# A minibinder for a streptococcal conjugal transfer protein

The binder covers one face of a β-sheet in the target, a conjugal transfer protein from Streptococcus, along with the sheet's edge strand, nearby loops and the N-terminus. All structures and binding effects described here are computed, and none has been measured.

Target sequence: MKLIDDTETESEEKEDLDSFLNLFFTNYTTNQENLDLLAKDISALENTTYKSLDYSYYKSDGKKVMAFAQVTFEIAGNTHSENFTLSLQPKDESYFVQSLKHTIPKNYTKTNTTKGDTK

Starting binder, 65 residues: GELDLEGKSAEEIEAILEENGYRLLMIIEPVTEEEVEFFADFFKDEDVELAYDRTENNLVIFEPL

A model of the two together, with the target as the first chain:
């Protein structure tokens, strides 16, 4: 699969984008008021704890960034991974989430042999 | 071949695609008809195909095997 074999994401840019996604998902599960500063019309989750950003990949067209992310949440003592596609717009030396979509990737995590299992 | 992916589960979609020489890359949901054009433009230079399901409001992205 070559969907995310894009070399346009530099290590510094990836670090900034990963940091932003961690900020976003933290507020997505804890604080609607802060989330409103980071995103357009996204409602915070209830009774959900953000655990980690497990995988991220970014593709830019020069004006917008599309992010593909796998994260781990905890709900009622159980953890599960969720995959998202986010549309990000650069704003004020940071980013703003224009949309958040669920993603069901077959190959997003499949051949990373250090994990071992197909989900 | 003709692909009938509308109204199918992710597992059914994957099976149909594999039978027809494709690999499922991802399913994005929910996607409006207006948003399909954004994704199509964003992926236009990739060797992938898009199929939109109006019933489930999801977008299926797949590639040749």
């Amino acid at each position: 699969m070559k969907l995310i074999d894009d070399t346009e994401t530099e290590s510094e840019e990836k670090e900034d984008l990963d940091s932003f996604l961690n900020l976003f998902f933290t507020n997505y599960t804890t604080n609607q008021e802060n989330l409103d500063l980071l995103a357009k019309d996204i409602s915070a989750l209830e009774n959900t704890t953000y655990k980690s950003l497990d995988y991220s990949y970014y593709k830019s067209d020069g004006k917008k960034v599309m992010a593909f992310a796998q994260v781990t949440f905890e709900i009622a003592g159980n953890t599960h991974s969720e995959n998202f596609t986010l549309s990000l717009q650069p704003k004020d030396e940071s980013y703003f989430v224009q949309s958040l979509k669920h993603t069901i990737p077959k190959n997003y995590t499949k051949t990373n042999t250090t994990k071992g299992d197909t989900k | 071949g003709e692909l009938d992916l509308e109204g199918k589960s992710a597992e059914e979609i994957e099976a149909i695609l594999e039978e027809n020489g494709y690999r499922l890359l991802m399913i994005i949901e929910p996607v409006t008809e207006e948003e399909v054009e954004f994704f199509a433009d964003f992926f236009k230079d990739e060797d992938v195909e898009l199929a939109y399901d109006r019933t489930e409001n999801n977008l299926v992205i797949f590639e040749p095997l």

The binder's first strand pairs with the target's edge through backbone hydrogen bonds to His102, Ile104 and Lys106. Its second helix lies across the sheet near target Met66 and Phe68. Replacements are always in the binder, and each mutant is built from and compared with the reference, the best design up to that point.

## Glu2Tyr and Leu65Gln

Glu2 and Leu65 sit at opposite ends of the binder, and neither keeps steady contact with the target. The mutant outperforms the starting design in silico by a wide margin and becomes the reference. The new residues make no lasting contact either, so the interface offers no explanation, and the credit cannot be divided.

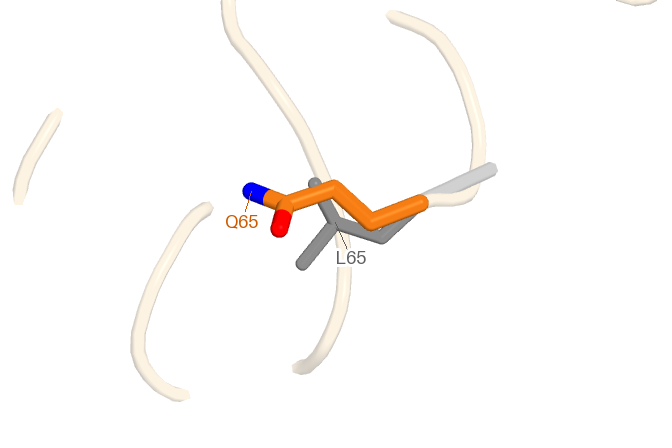
Leu65Gln, with the old side chain gray and the new one orange; target residues, blue in these close-ups, are too distant to appear here. Throughout, dashed lines are the polar contacts of just the one model drawn; a bond that most other predictions lack is treated as absent in the text.

## Leu25Gly

Leu25, in the first strand, rests against target Asn107 and forms backbone hydrogen bonds with Lys106 and Asn107. Predicted binding is much weaker with glycine. Only the Lys106 bond survives, the binder shifts, and its Glu14 loses a salt bridge to target Lys106. Removing the side chain probably costs both packing and strand rigidity.

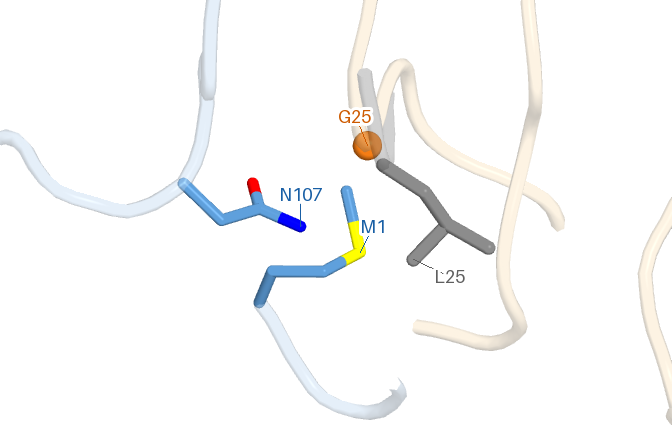
Leu25Gly with target Met1 and Asn107.

## Glu46Asp

Glu46, in the loop after the second helix, forms a salt bridge with target Lys59. The replacement is predicted to be helpful and is carried forward. Asp46 keeps the bridge and also touches target Leu3, while binder Leu25 and Phe38 gain contacts with target Tyr108 and Ser87, respectively. The shorter acid may let the binder settle closer without giving up the charge pair.

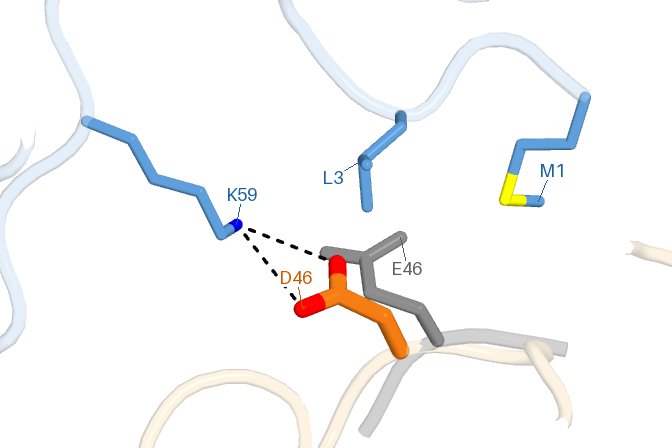
Glu46Asp with target Met1, Leu3 and Lys59.

## Leu25Phe, Glu29Lys and Ile61Met

Leu25 now contacts target Leu3, Asn107 and Tyr108. Glu29, in the same strand, lies against target His102 and bonds to its backbone, while Ile61 in the third strand only grazes target Leu3. This mutant ranks far worse, and no reliable binding pose emerges. Added bulk at 25 or a reversed charge near target Lys101 could be responsible, but their effects are inseparable.

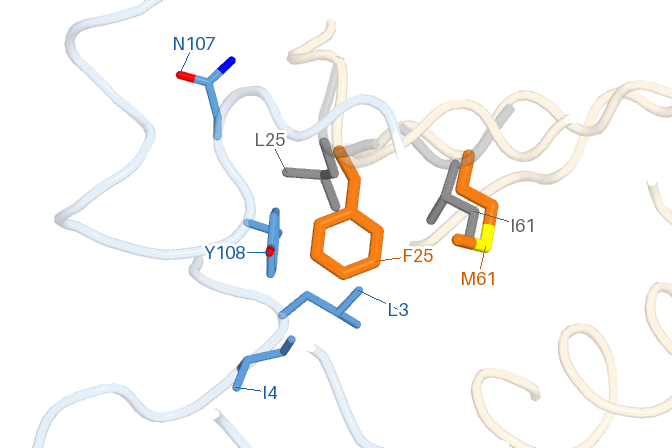
Leu25Phe and Ile61Met, overlaid on the reference pose, with target Leu3, Ile4, Asn107 and Tyr108.

## Pro30Arg

Pro30, just past the first strand, makes a hydrogen bond from its backbone to target Lys101. Arginine ranks better, and this mutant becomes the reference. The bond remains, and binder Glu29 now reaches target Ile104. Since the arginine side chain adds no contact, the gain may come from freeing the backbone of proline's ring.

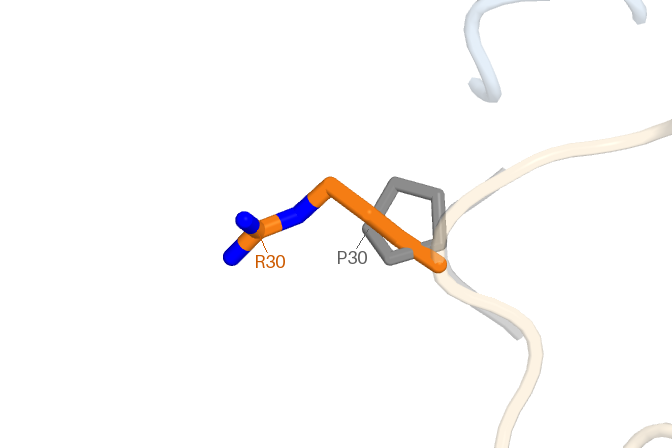
Pro30Arg, with no target residue near enough to draw.

## Ala10Asp and Ile28Met

Ala10 in the first helix touches target Ile104, and Ile28 in the first strand nestles against target Thr85 and Lys101. The pair is predicted to be harmful. Asp10 still meets Ile104, but Met28 retains only Thr85, and binder Leu24 loses its bond to the backbone of target Asn107. Either a charge beside a hydrophobic residue or the loss of a strand-favoring branched side chain could explain this.

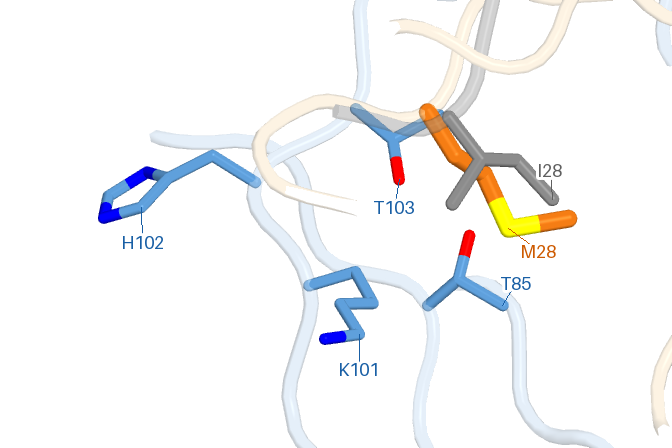
Ile28Met with target Thr85, Lys101, His102 and Thr103.

## Gly1Ser, Phe39Tyr and Thr55Val

Phe39 in the second helix leans on target Met66, whereas the loop residues Gly1 and Thr55 have no lasting contact. Predicted binding is stronger, and all three replacements enter the reference. Tyr39 preserves the aromatic contact with Met66, and Ser1 and Val55 remain off the interface. These contacts do not reveal which change matters.

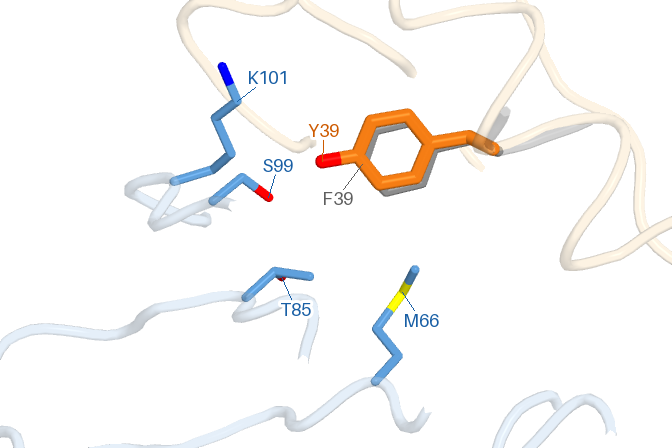
Phe39Tyr with target Met66, Thr85, Ser99 and Lys101.

## Tyr39Asp

The newly introduced Tyr39 lies against target Met66. Aspartate here is predicted to be severely damaging, leaving no dependable model of the complex. Both phenylalanine and tyrosine can cover the methionine with a ring, whereas a short, charged side chain would likely leave a gap and be costly to bury.

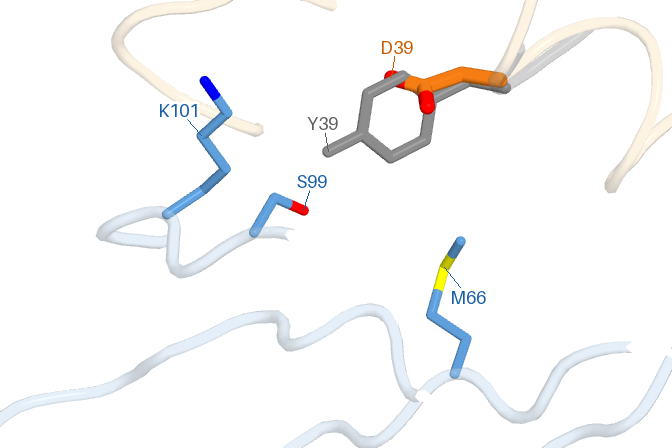
Tyr39Asp, overlaid on the reference pose, with target Met66, Ser99 and Lys101.

## Leu25Ile and Met26Tyr

These strand neighbors both touch target Leu3 and Tyr108; Leu25 also meets Asn107, and Met26 meets Phe68 and Thr103. The mutant badly underperforms in silico. Ile25 keeps its backbone bonds but loses its packing, and Tyr26 retains only target Phe68 and Thr103. Although binder Phe42 gains target Lys64 and Val65, the new shapes together seem to fit poorly around Leu3 and Tyr108.

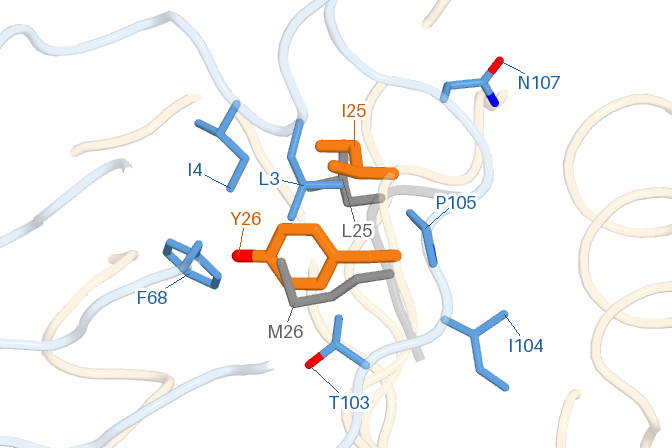
Leu25Ile and Met26Tyr with target residues including Leu3, Phe68, Thr103 and Asn107.

## Glu35Asn

Glu35 in the second helix forms a salt bridge with target Lys101. With asparagine the design ranks far worse, and its placement on the target becomes uncertain. The shorter, neutral amide cannot supply the charge pair, which suggests that this bridge helps anchor the helix.

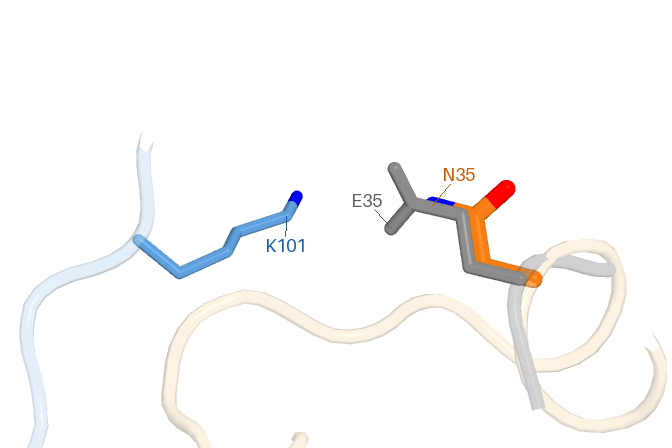
Glu35Asn, overlaid on the reference pose, with target Lys101.

## Ile27Ser

Ile27, in the middle of the first strand, engages target Ile104 through both backbone bonding and side-chain packing. Serine is predicted to be very harmful. The backbone bond persists but the packing disappears, as do the binder's Glu14 contacts with target Lys106 and its Met26 contact with target Leu3. Strand pairing apparently needs hydrophobic support here.

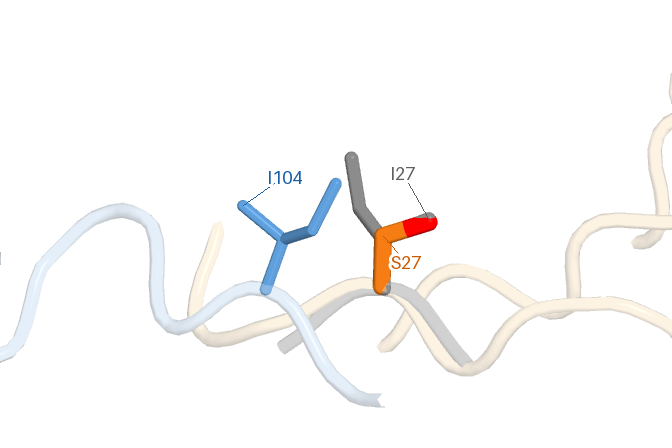
Ile27Ser with target Ile104.

## Ser9Thr and Asp47Gly

Neither of these loop residues holds a steady contact with the target. The pair is predicted to be harmless, ranking about level with the reference, and is not adopted. Gly47 just brushes target Met1, while binder Leu25 loses its contacts with target Leu3 and Tyr108. Evidently some contacts can lapse at little predicted cost.

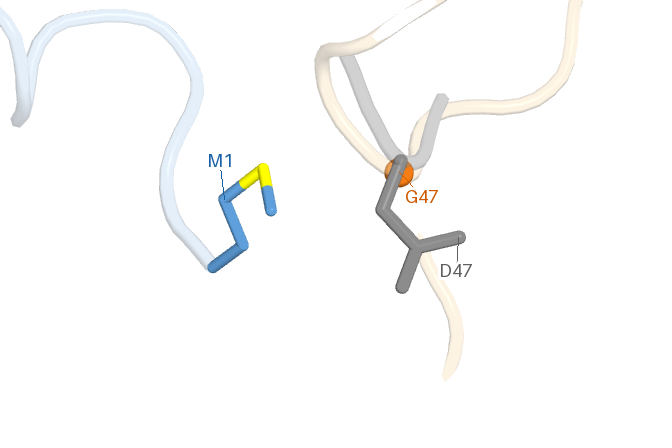
Asp47Gly with target Met1.

## Glu29Asn, Arg30Gly and Glu35Asn

Glu29 contacts target His102 and Ile104, while the backbone of Arg30 and the side chain of Glu35 both engage target Lys101. Predicted binding is far weaker, and no trustworthy pose is found. Glu35Asn does this by itself, so the lost salt bridge may be explanation enough, and the other two replacements cannot be judged.

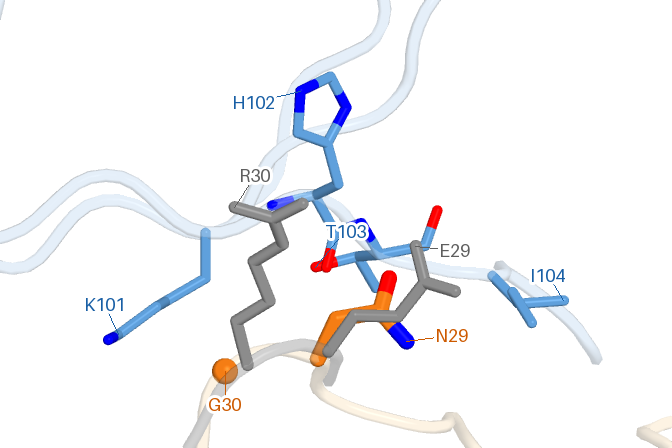
Glu29Asn and Arg30Gly, overlaid on the reference pose, with target Lys101, His102, Thr103 and Ile104.

## Met26Ala, Glu29Asn and Glu63Gln

Met26 sits among target Leu3, Phe68, Thr103 and Tyr108. Glu29 pairs with target His102, and Glu63 in the third strand touches target Met1. The combination is predicted to be highly damaging and yields no well-defined complex. Alanine would leave much of methionine's space empty, a plausible cause that this triple mutant does not isolate.

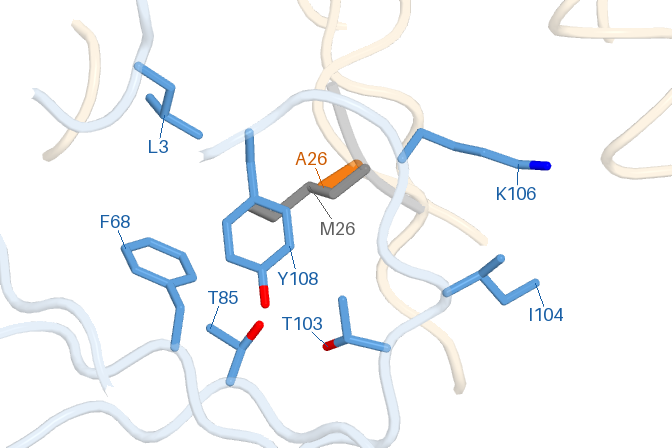
Met26Ala, overlaid on the reference pose, with target residues including Leu3, Phe68, Thr103 and Tyr108.

## Leu25Tyr

In the reference, Leu25 packs between target Leu3, Asn107 and Tyr108 and bonds to the backbone of Lys106 and Asn107. Tyrosine underperforms in silico. It keeps all these contacts and adds target Met1, so the contacts alone do not explain the drop. With glycine also ranking worse, the site may prefer leucine's intermediate size and particular shape.

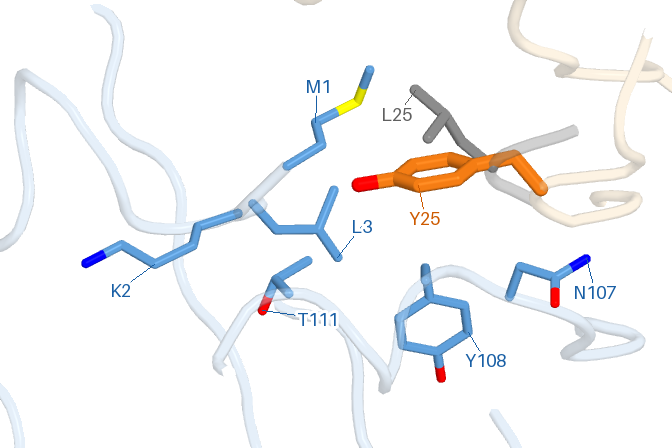
Leu25Tyr with target residues including Met1, Leu3, Asn107 and Tyr108.

## Asp46Ser

Asp46 carries the loop's salt bridge to target Lys59. The serine mutant ranks much worse. Ser46 has no stable partner, and contacts rearrange elsewhere: binder Asp41 gains a bridge to target Lys64, but binder Met26 loses target Leu3. Glutamate and aspartate both pair with Lys59, so negative charge is probably the main requirement, with length a refinement.

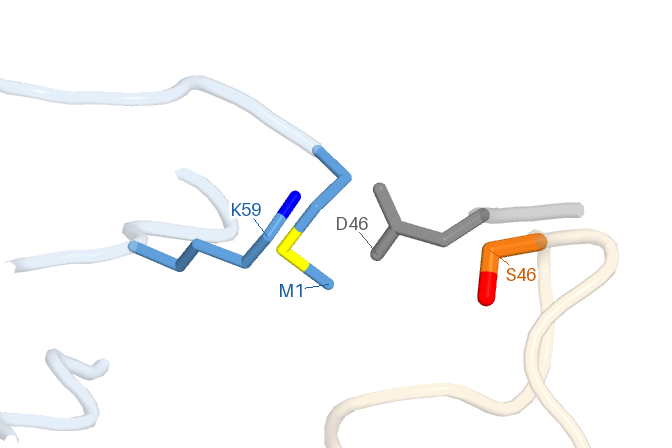
Asp46Ser with target Met1 and Lys59.

## Ile28Asn, Glu29Arg and Phe38Tyr

Ile28 contacts target Thr85 and Lys101, and Glu29 contacts target His102 and Ile104. Phe38 in the second helix lies against target Lys64, Met66 and Ser87. Predicted binding is much weaker, with no credible pose. A polar residue at 28, a positive charge near target Lys101 or an extra hydroxyl at 38 might each contribute.

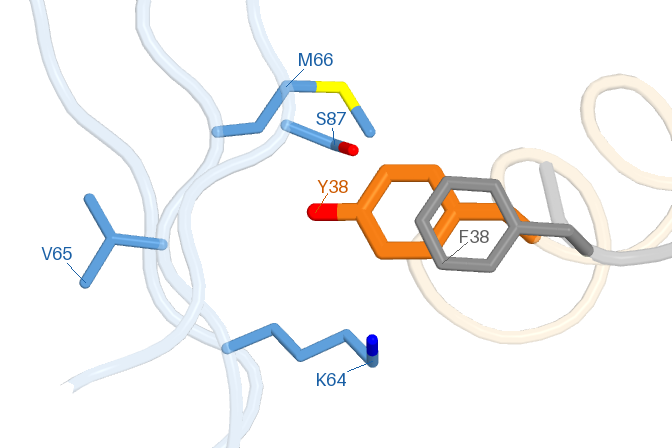
Phe38Tyr, overlaid on the reference pose, with target Lys64, Val65, Met66 and Ser87.

## Ala10Thr, Glu11Gln and Ile27Tyr

Ala10 and Ile27 both press on target Ile104, while Glu11 in the first helix has no persistent contact. The mutant ranks far below the reference. Tyr27 keeps its bond and packing with Ile104, but Thr10 scarcely reaches it, and binder Leu25 and Met26 lose target Leu3. Larger side chains may crowd Ile104 and disturb the strand, though no single replacement can be blamed.

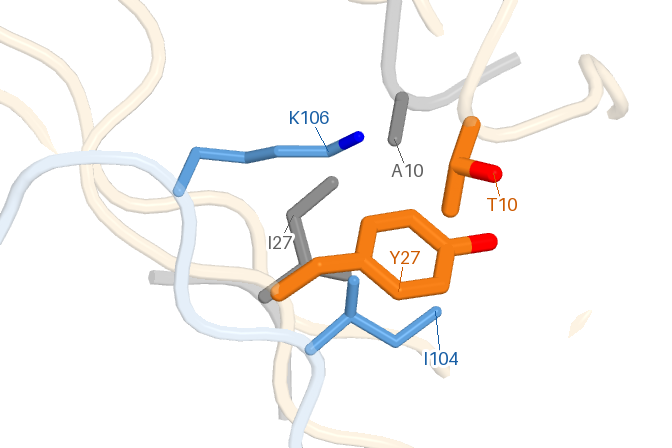
Ala10Thr and Ile27Tyr with target Ile104 and Lys106.

## Ala10Val, Glu29Ala and Asp47Glu

Ala10 and Glu29 both touch target Ile104, and Glu29 also pairs with target His102. Asp47 has no regular partner. Together the replacements are predicted to be very damaging, and the binder finds no convincing position. Every mutant that replaces Glu29 shares this result, which hints that it matters, but each also carries other changes.

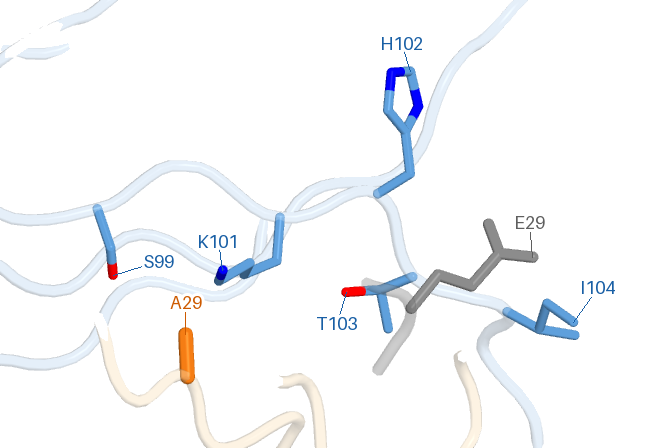
Glu29Ala, overlaid on the reference pose, with target residues including Lys101, His102 and Ile104.

## The best design

The best design carries Gly1Ser, Glu2Tyr, Pro30Arg, Phe39Tyr, Glu46Asp, Thr55Val and Leu65Gln. It ranks far better than the starting binder, and its interface is predicted with confidence.

Final sequence: SYLDLEGKSAEEIEAILEENGYRLLMIIERVTEEEVEFYADFFKDDDVELAYDRVENNLVIFEPQ

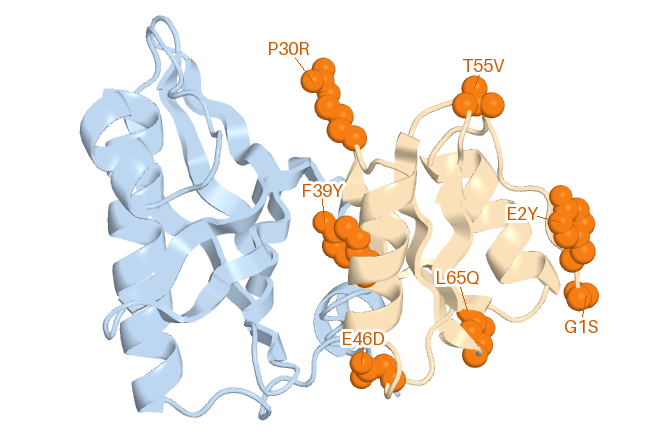
The final complex, with the target pale blue, the binder pale orange and side chains that differ from the start shown as orange spheres.

## What this target wants from a binder

The predictions favor a binder strand paired with the target's edge from His102 to Asn107 and supported by well-fitted hydrophobic side chains. Single replacements support leucine at 25, near target Leu3 and Tyr108, and isoleucine at 27, against target Ile104. Combined mutants suggest, less firmly, keeping Ala10, Met26, Ile28 and Glu29. Just beyond the strand, arginine is preferred to proline at 30.

Across the sheet, the favored designs place aromatic rings at binder positions 38, 39, 42 and 43 around target Met66, with Phe43 also reaching target Phe68. Phenylalanine and tyrosine both serve at 39. Two acids flank this cluster: Glu35 for target Lys101 and, at 46, aspartate in preference to glutamate for target Lys59.

The predictions argue against neutralizing either acid, putting aspartate at 39, or trimming 25 to glycine or 27 to serine. Extra bulk is no sure remedy, since tyrosine at 25 adds a contact yet ranks worse.